# Substitutions in a nanobody against the hemocytin F5/8 type C domain

Target, the F5/8 type C domain of Bombyx mori hemocytin: CTEPLGLIGELPLENIQVSSNSEEKDYLSINGNRGWKPLYNTPGWVMFDFTGPRNITGILTKGGNDGWVTSYKVLYTSDFETFNPVIDKDGKEKIFPANFDGIVSVTNEFHPPIRARYLKVLPQKWNKNIELRIEPIGC

Starting binder, a 123-residue nanobody: EVQLLESGGGEVQPGGSLRLSCAASGFTFSKYAMSWYRQAPGKQREWVSVITRLGRTLYAESVKGRFTISRDNAKNTLYLQMSSLRAEDTAVYYCVRIVFPYSGGQGYYSEYWGQGTLVTVKP

Computed backbone of the complex, before any changes:
């Protein structure tokens, strides 16, 4: 259960929302030459609407030329009313380590997998600026 | 064994056109997103375009409106139609298969590369 669920996985651009700079959403593509950059680092987020529940097993990220995300948190929902955080083993909101440069990909896995329609990724820390390429992984 | 064989490169004048082809074998072509990359002399490889399994296309800003990626799943072939060529388009062009992590816990995003075909746009 490791198929691409984002832009490479055929998710239409209208099913992806971002905090700002929505005209450049296609730069979220994992194999492009740069990443998407919000107009403001705070707030910065991306949300995927899979149109129905999916089993989400992970997230693959890359940075870009002008920065990279070094950690993010994840929220999910199926009803778009209550967003649930991904929780670590101590019951606290999990902060995922992300990229260490603008080039090399990092994959974070969910254990257990998430079943949801909506997945929201919120950068917490970054080097220079938020710049993000991202593909959710699942089935 | 996975093979990706590019062809159709050559010399062309500015403003000219070329069509690149990539013959794929050793895998189920229709199940994969496919991409073109290029590498100009002395420069790093750069992404040009991707076509997804179901036919969505995305382009680097530098080639939007001039290049068209397409695929023929019956012939296991990826294409890049290039028009309005410029000197900066001179590069070796590579056909690339995109691979995402597989189930079972560990997998890595990876890319399988062809050997490339040279496109030279005369100054």

The site on the target included the N-terminal stretch from Cys1 to Leu13, with its acidic Glu10, and a second stretch around Asn31. Strand residues, among them Thr57, Leu60, Glu109 and Ile137, added both polar and hydrophobic surface. Residues are numbered sequentially along each chain, not by an antibody scheme.

All structures and binding effects described here were computed, and none was measured. Each design was built on, and compared with, the best one so far, called the reference. The first reference was the starting nanobody, which could not be placed reliably on the target.

## 1. G55Y

The design carrying G55Y in CDR2 was predicted to bind as poorly as the reference. Neither had a dependable binding mode, and the substitution was dropped.

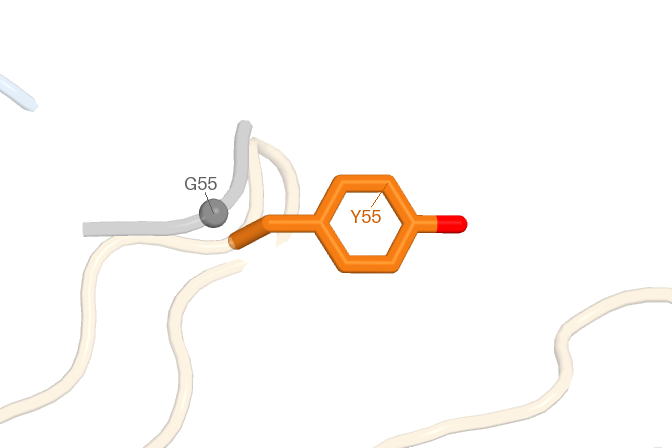
Close-up of G55Y, with the old side chain gray and the new one orange; target residues, blue in close-ups, are too distant to appear here. Here and below, any dashes link polar atoms that lie close in one sampled model; the text follows the consensus of the predictions, so the two can differ.

## 2. T52V

The CDR2 substitution T52V left predicted binding about the same. Exchanging a hydroxyl for a methyl group produced no credible complex to interpret, so Thr52 stayed.

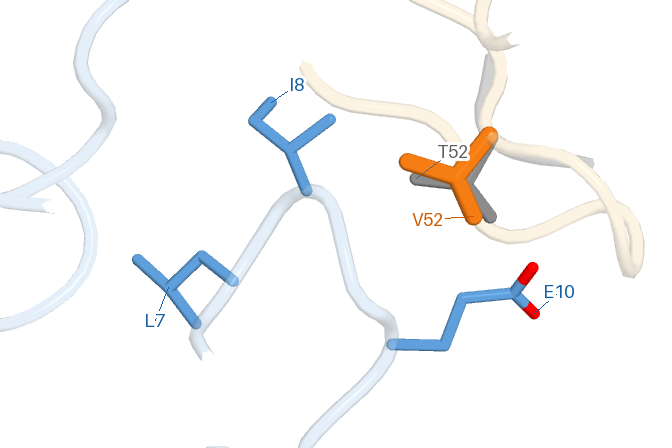
T52V with target Leu7, Ile8 and Glu10.

## 3. G107Y

Relative to the reference, G107Y in CDR3 greatly raised predicted affinity and was carried forward. The binder now adopted a well-defined position. Its Tyr107 lay against target Thr2, Thr57, Thr107, Glu109 and Ile137, and hydrogen-bonded to Thr57 and the Cys1 backbone. Its main chain also bonded to target Thr107 and Glu109. A large ring with a polar tip probably suited this mixed surface.

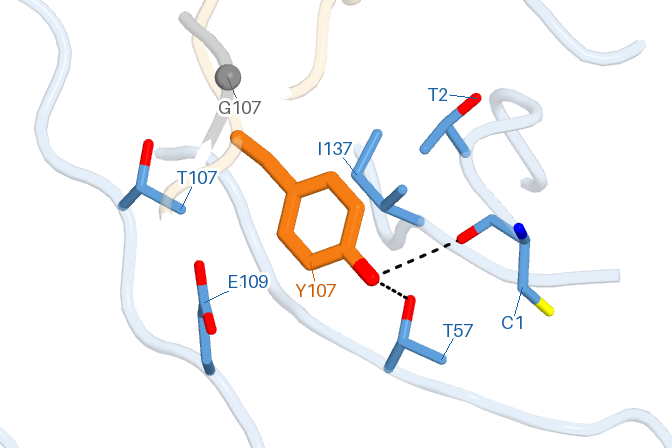
G107Y with target Cys1, Thr2, Thr57, Thr107, Glu109 and Ile137.

## 4. T52G

With T52G in CDR2, the binder was predicted to bind more strongly, and it became the reference. Thr52 had contacted target Ile8 and hydrogen-bonded to Glu10, whereas glycine only grazed Glu10. Some packing was lost elsewhere too, but the backbones of binder Gly55 and Arg56 gained hydrogen bonds to target Glu10, and Arg56 reached the target Leu7 backbone. Removing the side chain may have let the loop settle more favorably.

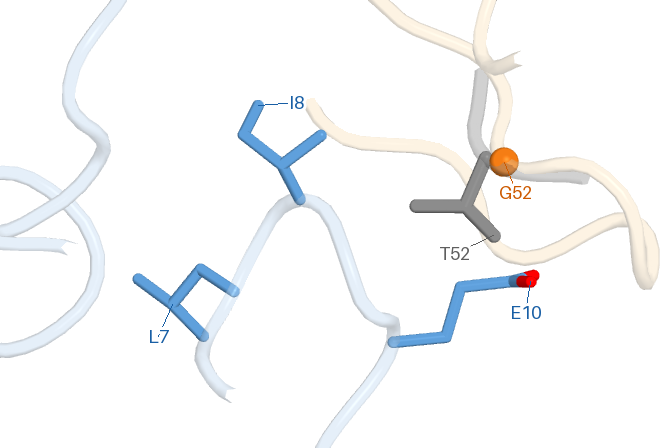
T52G with target Leu7, Ile8 and Glu10.

## 5. R56F

The CDR2 substitution R56F weakened predicted binding and was discarded. Phenylalanine rested against target Leu7 and Glu10 and kept the main-chain bond to Glu10. It could not replace arginine's hydrogen bonds to the backbone of target Leu7 and Leu11, which likely accounted for the decline.

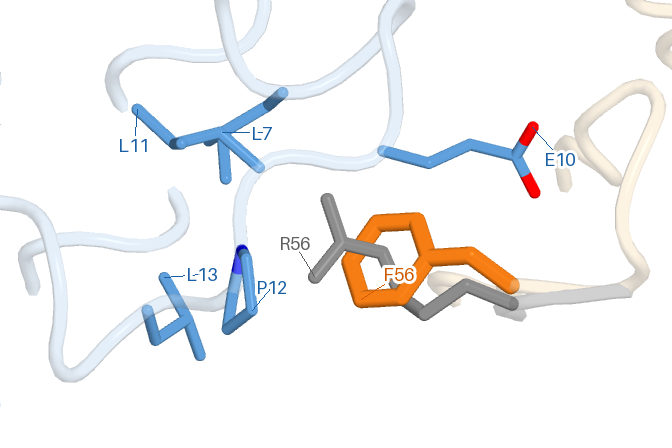
R56F with target Leu7 and Glu10 through Leu13.

## 6. Y107G

Against the reference, the reversion Y107G lowered computed affinity. Glycine made only marginal contact with target Thr107 and Glu109, and the tyrosine's packing and hydrogen bonds disappeared. A new salt bridge from binder Arg53 to target Glu3 evidently did not compensate, so Tyr107 was retained.

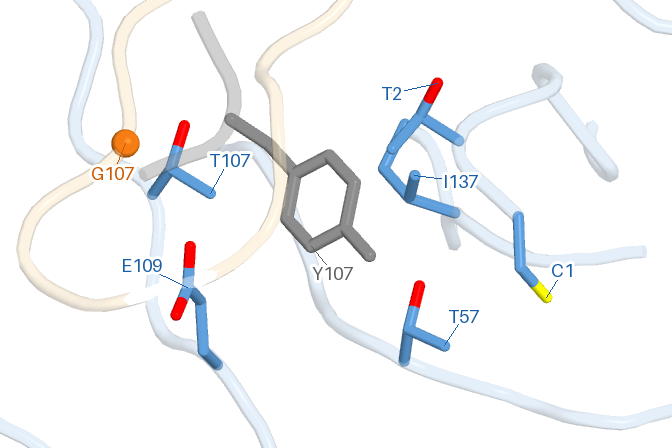
Y107G with target Cys1, Thr2, Thr57, Thr107, Glu109 and Ile137.

## 7. Y102K

The design with Y102K in CDR3 was predicted to bind more weakly and was not kept. Tyr102 had leaned on target Thr2. Lysine lost that contact and merely brushed target Glu109 without forming a salt bridge, suggesting that useful packing had been traded for an unpaired charge.

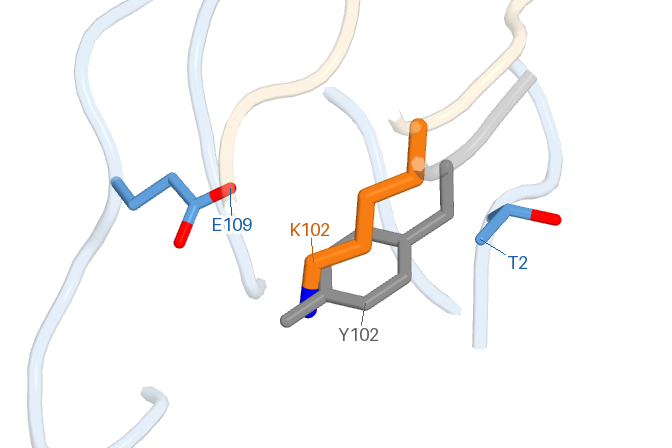
Y102K with target Thr2 and Glu109.

## 8. Y102L

At the same position, Y102L weakened modelled binding and was dropped. Leucine preserved contact with target Thr2, but binder Tyr107 switched some hydrogen-bond partners and binder Phe100 lost contact with target Ile8. Together with the lysine result, this hinted that the loop was better served by tyrosine's ring than by an aliphatic chain.

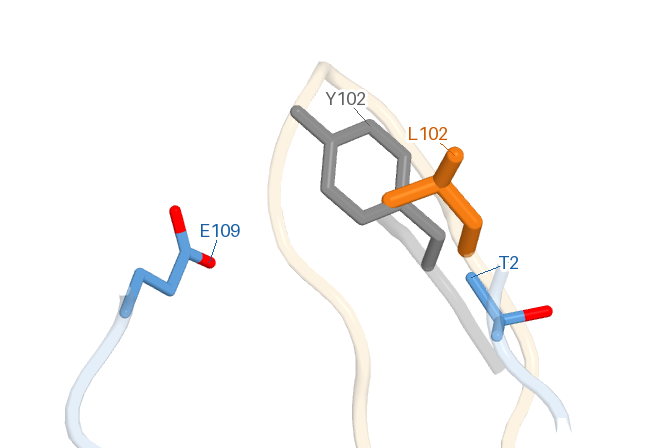
Y102L with target Thr2 and Glu109.

## 9. G105S

With the reference as baseline, G105S in CDR3 lowered predicted affinity. Gly105 had lightly touched target Glu109, and serine found no lasting partner. Binder Tyr107 also lost its contacts with target Cys1 and Thr2. Glycine, which was retained, may permit a loop shape that seats this tyrosine.

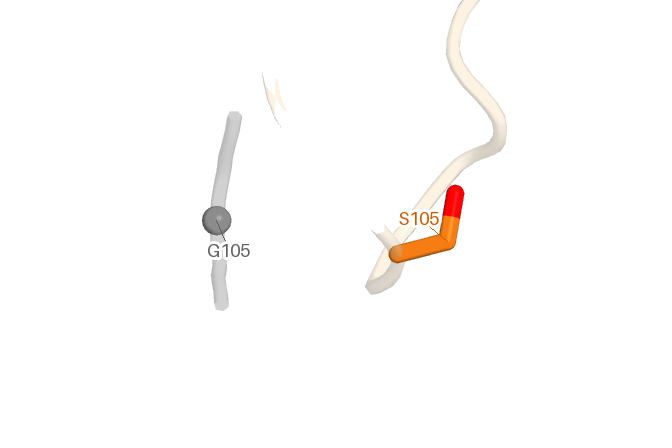
G105S, with the old binder superimposed on the new pose and no target residue near enough to draw.

## 10. L58Y, F100I and Y109Q

The design combining L58Y, F100I and Y109Q was predicted to bind far more weakly and was rejected. It no longer had a reliable placement. In the reference, binder Phe100 had nestled among target Pro4, Ile8, Leu60, Glu135 and Ile137, and binder Tyr109 had covered target Ile30, Asn31 and Lys62. Binder Leu58 had only skimmed target Leu7 and Asp26. Losing the two CDR3 rings was a plausible cause, although no substitution was isolated.

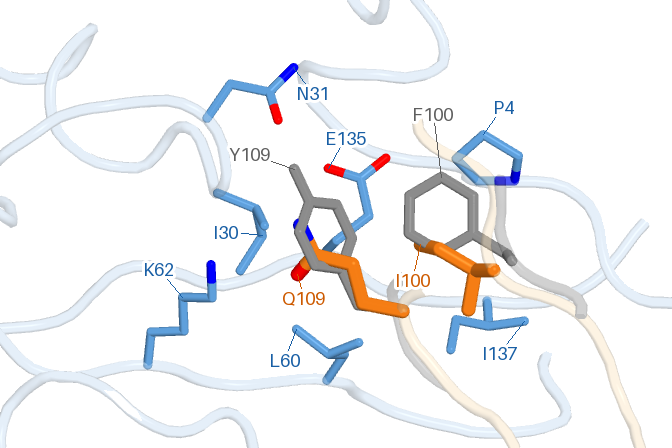
F100I and Y109Q with target Pro4, Ile30, Asn31, Leu60, Lys62, Glu135 and Ile137.

## 11. R53K

The CDR2 substitution R53K left predicted binding essentially unchanged, so Arg53 stayed. Lysine kept the main-chain hydrogen bond to target Glu10 and added a salt bridge to target Glu3. The cost of desolvating the charges may have offset their attraction.

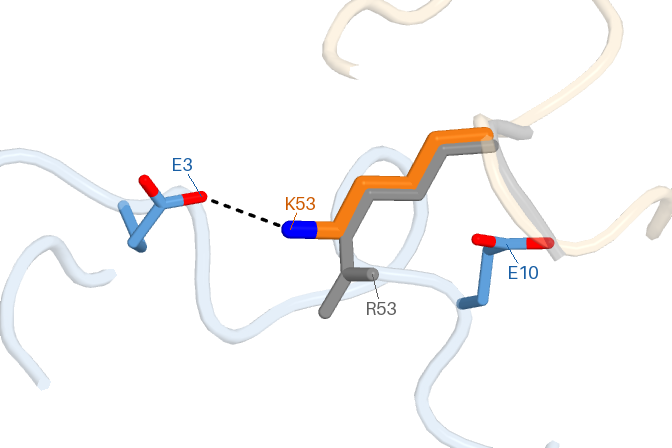
R53K with target Glu3 and Glu10.

## 12. P101L

Compared with the reference, P101L in CDR3 kept computed affinity near baseline and was not adopted. Proline had no persistent target contact, and leucine scarcely reached target Thr2. Small changes nearby may have cancelled out: binder Phe100, for example, gained a main-chain bond to target Thr2 but lost contact with target Leu60.

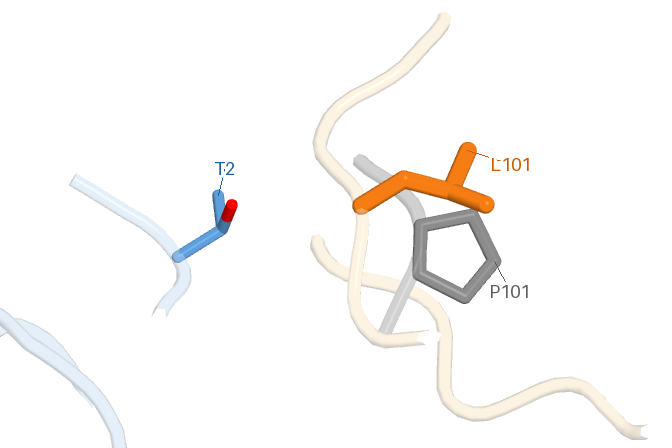
P101L with target Thr2.

## 13. G55R, R56K and F100E

With G55R, R56K and F100E together, the binder was predicted to bind far more weakly and was discarded. No trustworthy complex remained. Binder Gly55 and Arg56 had hydrogen-bonded to target Glu10, and Arg56 also to the nearby target backbone. F100E put a negative charge where a ring had met hydrophobic target residues and Glu135. Any of the three changes could have contributed.

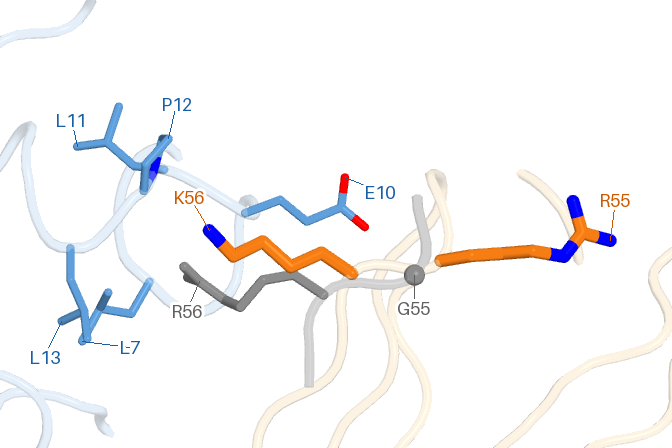
R56K and G55R with target Leu7 and Glu10 through Leu13.

## 14. Y32S, L54R and S110L

Spanning all three CDRs, Y32S, L54R and S110L slightly strengthened predicted binding and were carried forward together. Arg54 kept leucine's packing and main-chain bond with target Glu10, while adding a salt bridge to it and a hydrogen bond to the target Gly9 backbone. Binder positions 32 and 110 had no stable target contact before or after. The new charge pairing offered a possible explanation, but the three effects were not separated.

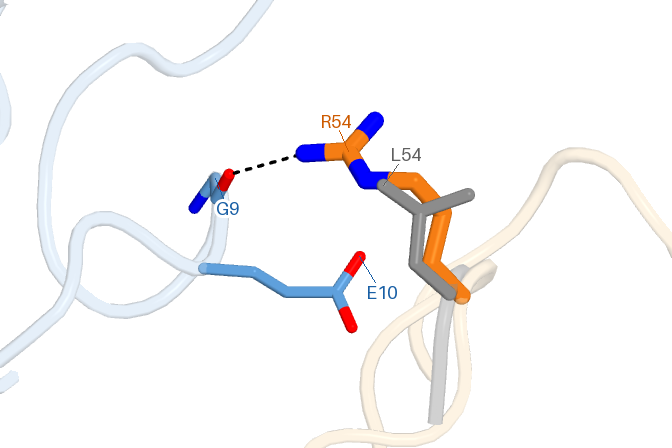
L54R with target Gly9 and Glu10.

## 15. R54L, Y102R and Q106V

Relative to the new reference, R54L, Y102R and Q106V lowered predicted affinity and were dropped. Leu54 gave up the salt bridge to target Glu10 and the bond to target Gly9, while Val106 lost glutamine's main-chain bond to target Glu109. Arg102 gained a salt bridge to Glu109 and firmer contact with target Thr2, apparently too little to balance the losses. The decline could not be assigned to one substitution.

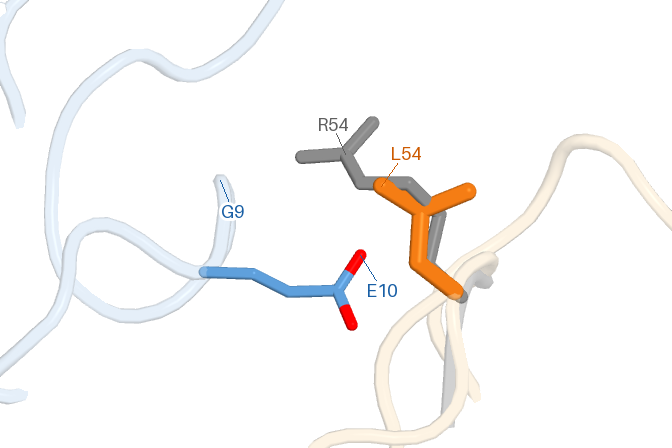
R54L with target Gly9 and Glu10.

## 16. R53N

The design carrying R53N in CDR2 was predicted to bind about as strongly as the reference, which was retained. Asparagine made the same main-chain hydrogen bond to target Glu10 as arginine and lysine had, suggesting that this position acted chiefly through its backbone.

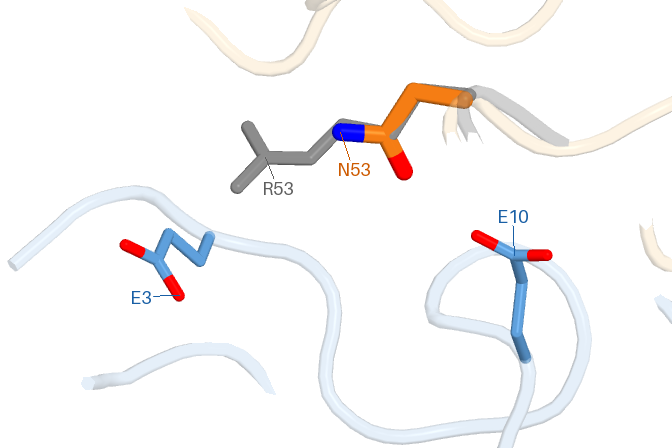
R53N with target Glu3 and Glu10.

## The best design and what the target favored

Design 14 was the best overall. It carried Y32S, T52G, L54R, G107Y and S110L, had a confidently modelled interface, and was predicted to bind far better than the starting nanobody.

Its sequence: EVQLLESGGGEVQPGGSLRLSCAASGFTFSKSAMSWYRQAPGKQREWVSVIGRRGRTLYAESVKGRFTISRDNAKNTLYLQMSSLRAEDTAVYYCVRIVFPYSGGQYYYLEYWGQGTLVTVKP

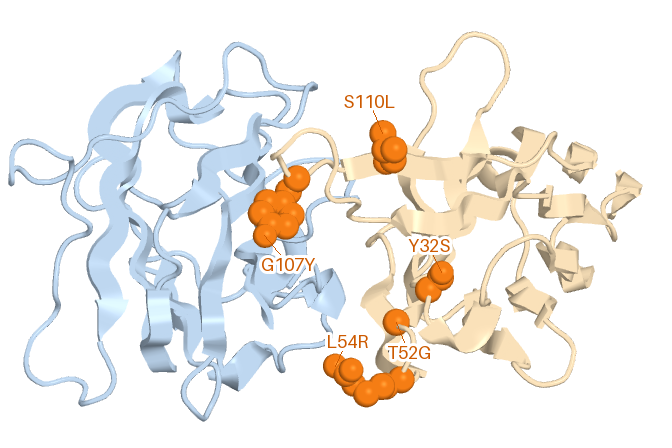
The whole final complex, with the target pale blue, the binder pale orange and side chains that differ from the start as orange spheres.

The predictions favored aromatic side chains in CDR3. The clearest case was binder Tyr107, which joined the target's N-terminus to its strands through packing and hydrogen bonds. Binder Phe100 covered a largely hydrophobic patch and Tyr109 lay over target Ile30 and Asn31, although both were changed only in combinations. Binder Tyr102 and Gly105 were preferred to their replacements despite sparse contacts.

In CDR2, the predictions favored glycine at 52 and arginine at 56, with weaker evidence for arginine at 54, in a loop that hydrogen-bonded to target Glu10 and the neighboring backbone. Position 53 accepted arginine, lysine or asparagine. Binder Ser35, Tyr37, Trp47 and Ile98 met target Asn31, and binder Lys64 paired with target Asp26, but these positions were never varied.

The predictions argued against removing the CDR3 rings, adding a side chain at binder position 105, or trading the hydrogen bonds of Arg56 for hydrophobic contact. An extra salt bridge did not by itself ensure better predicted binding.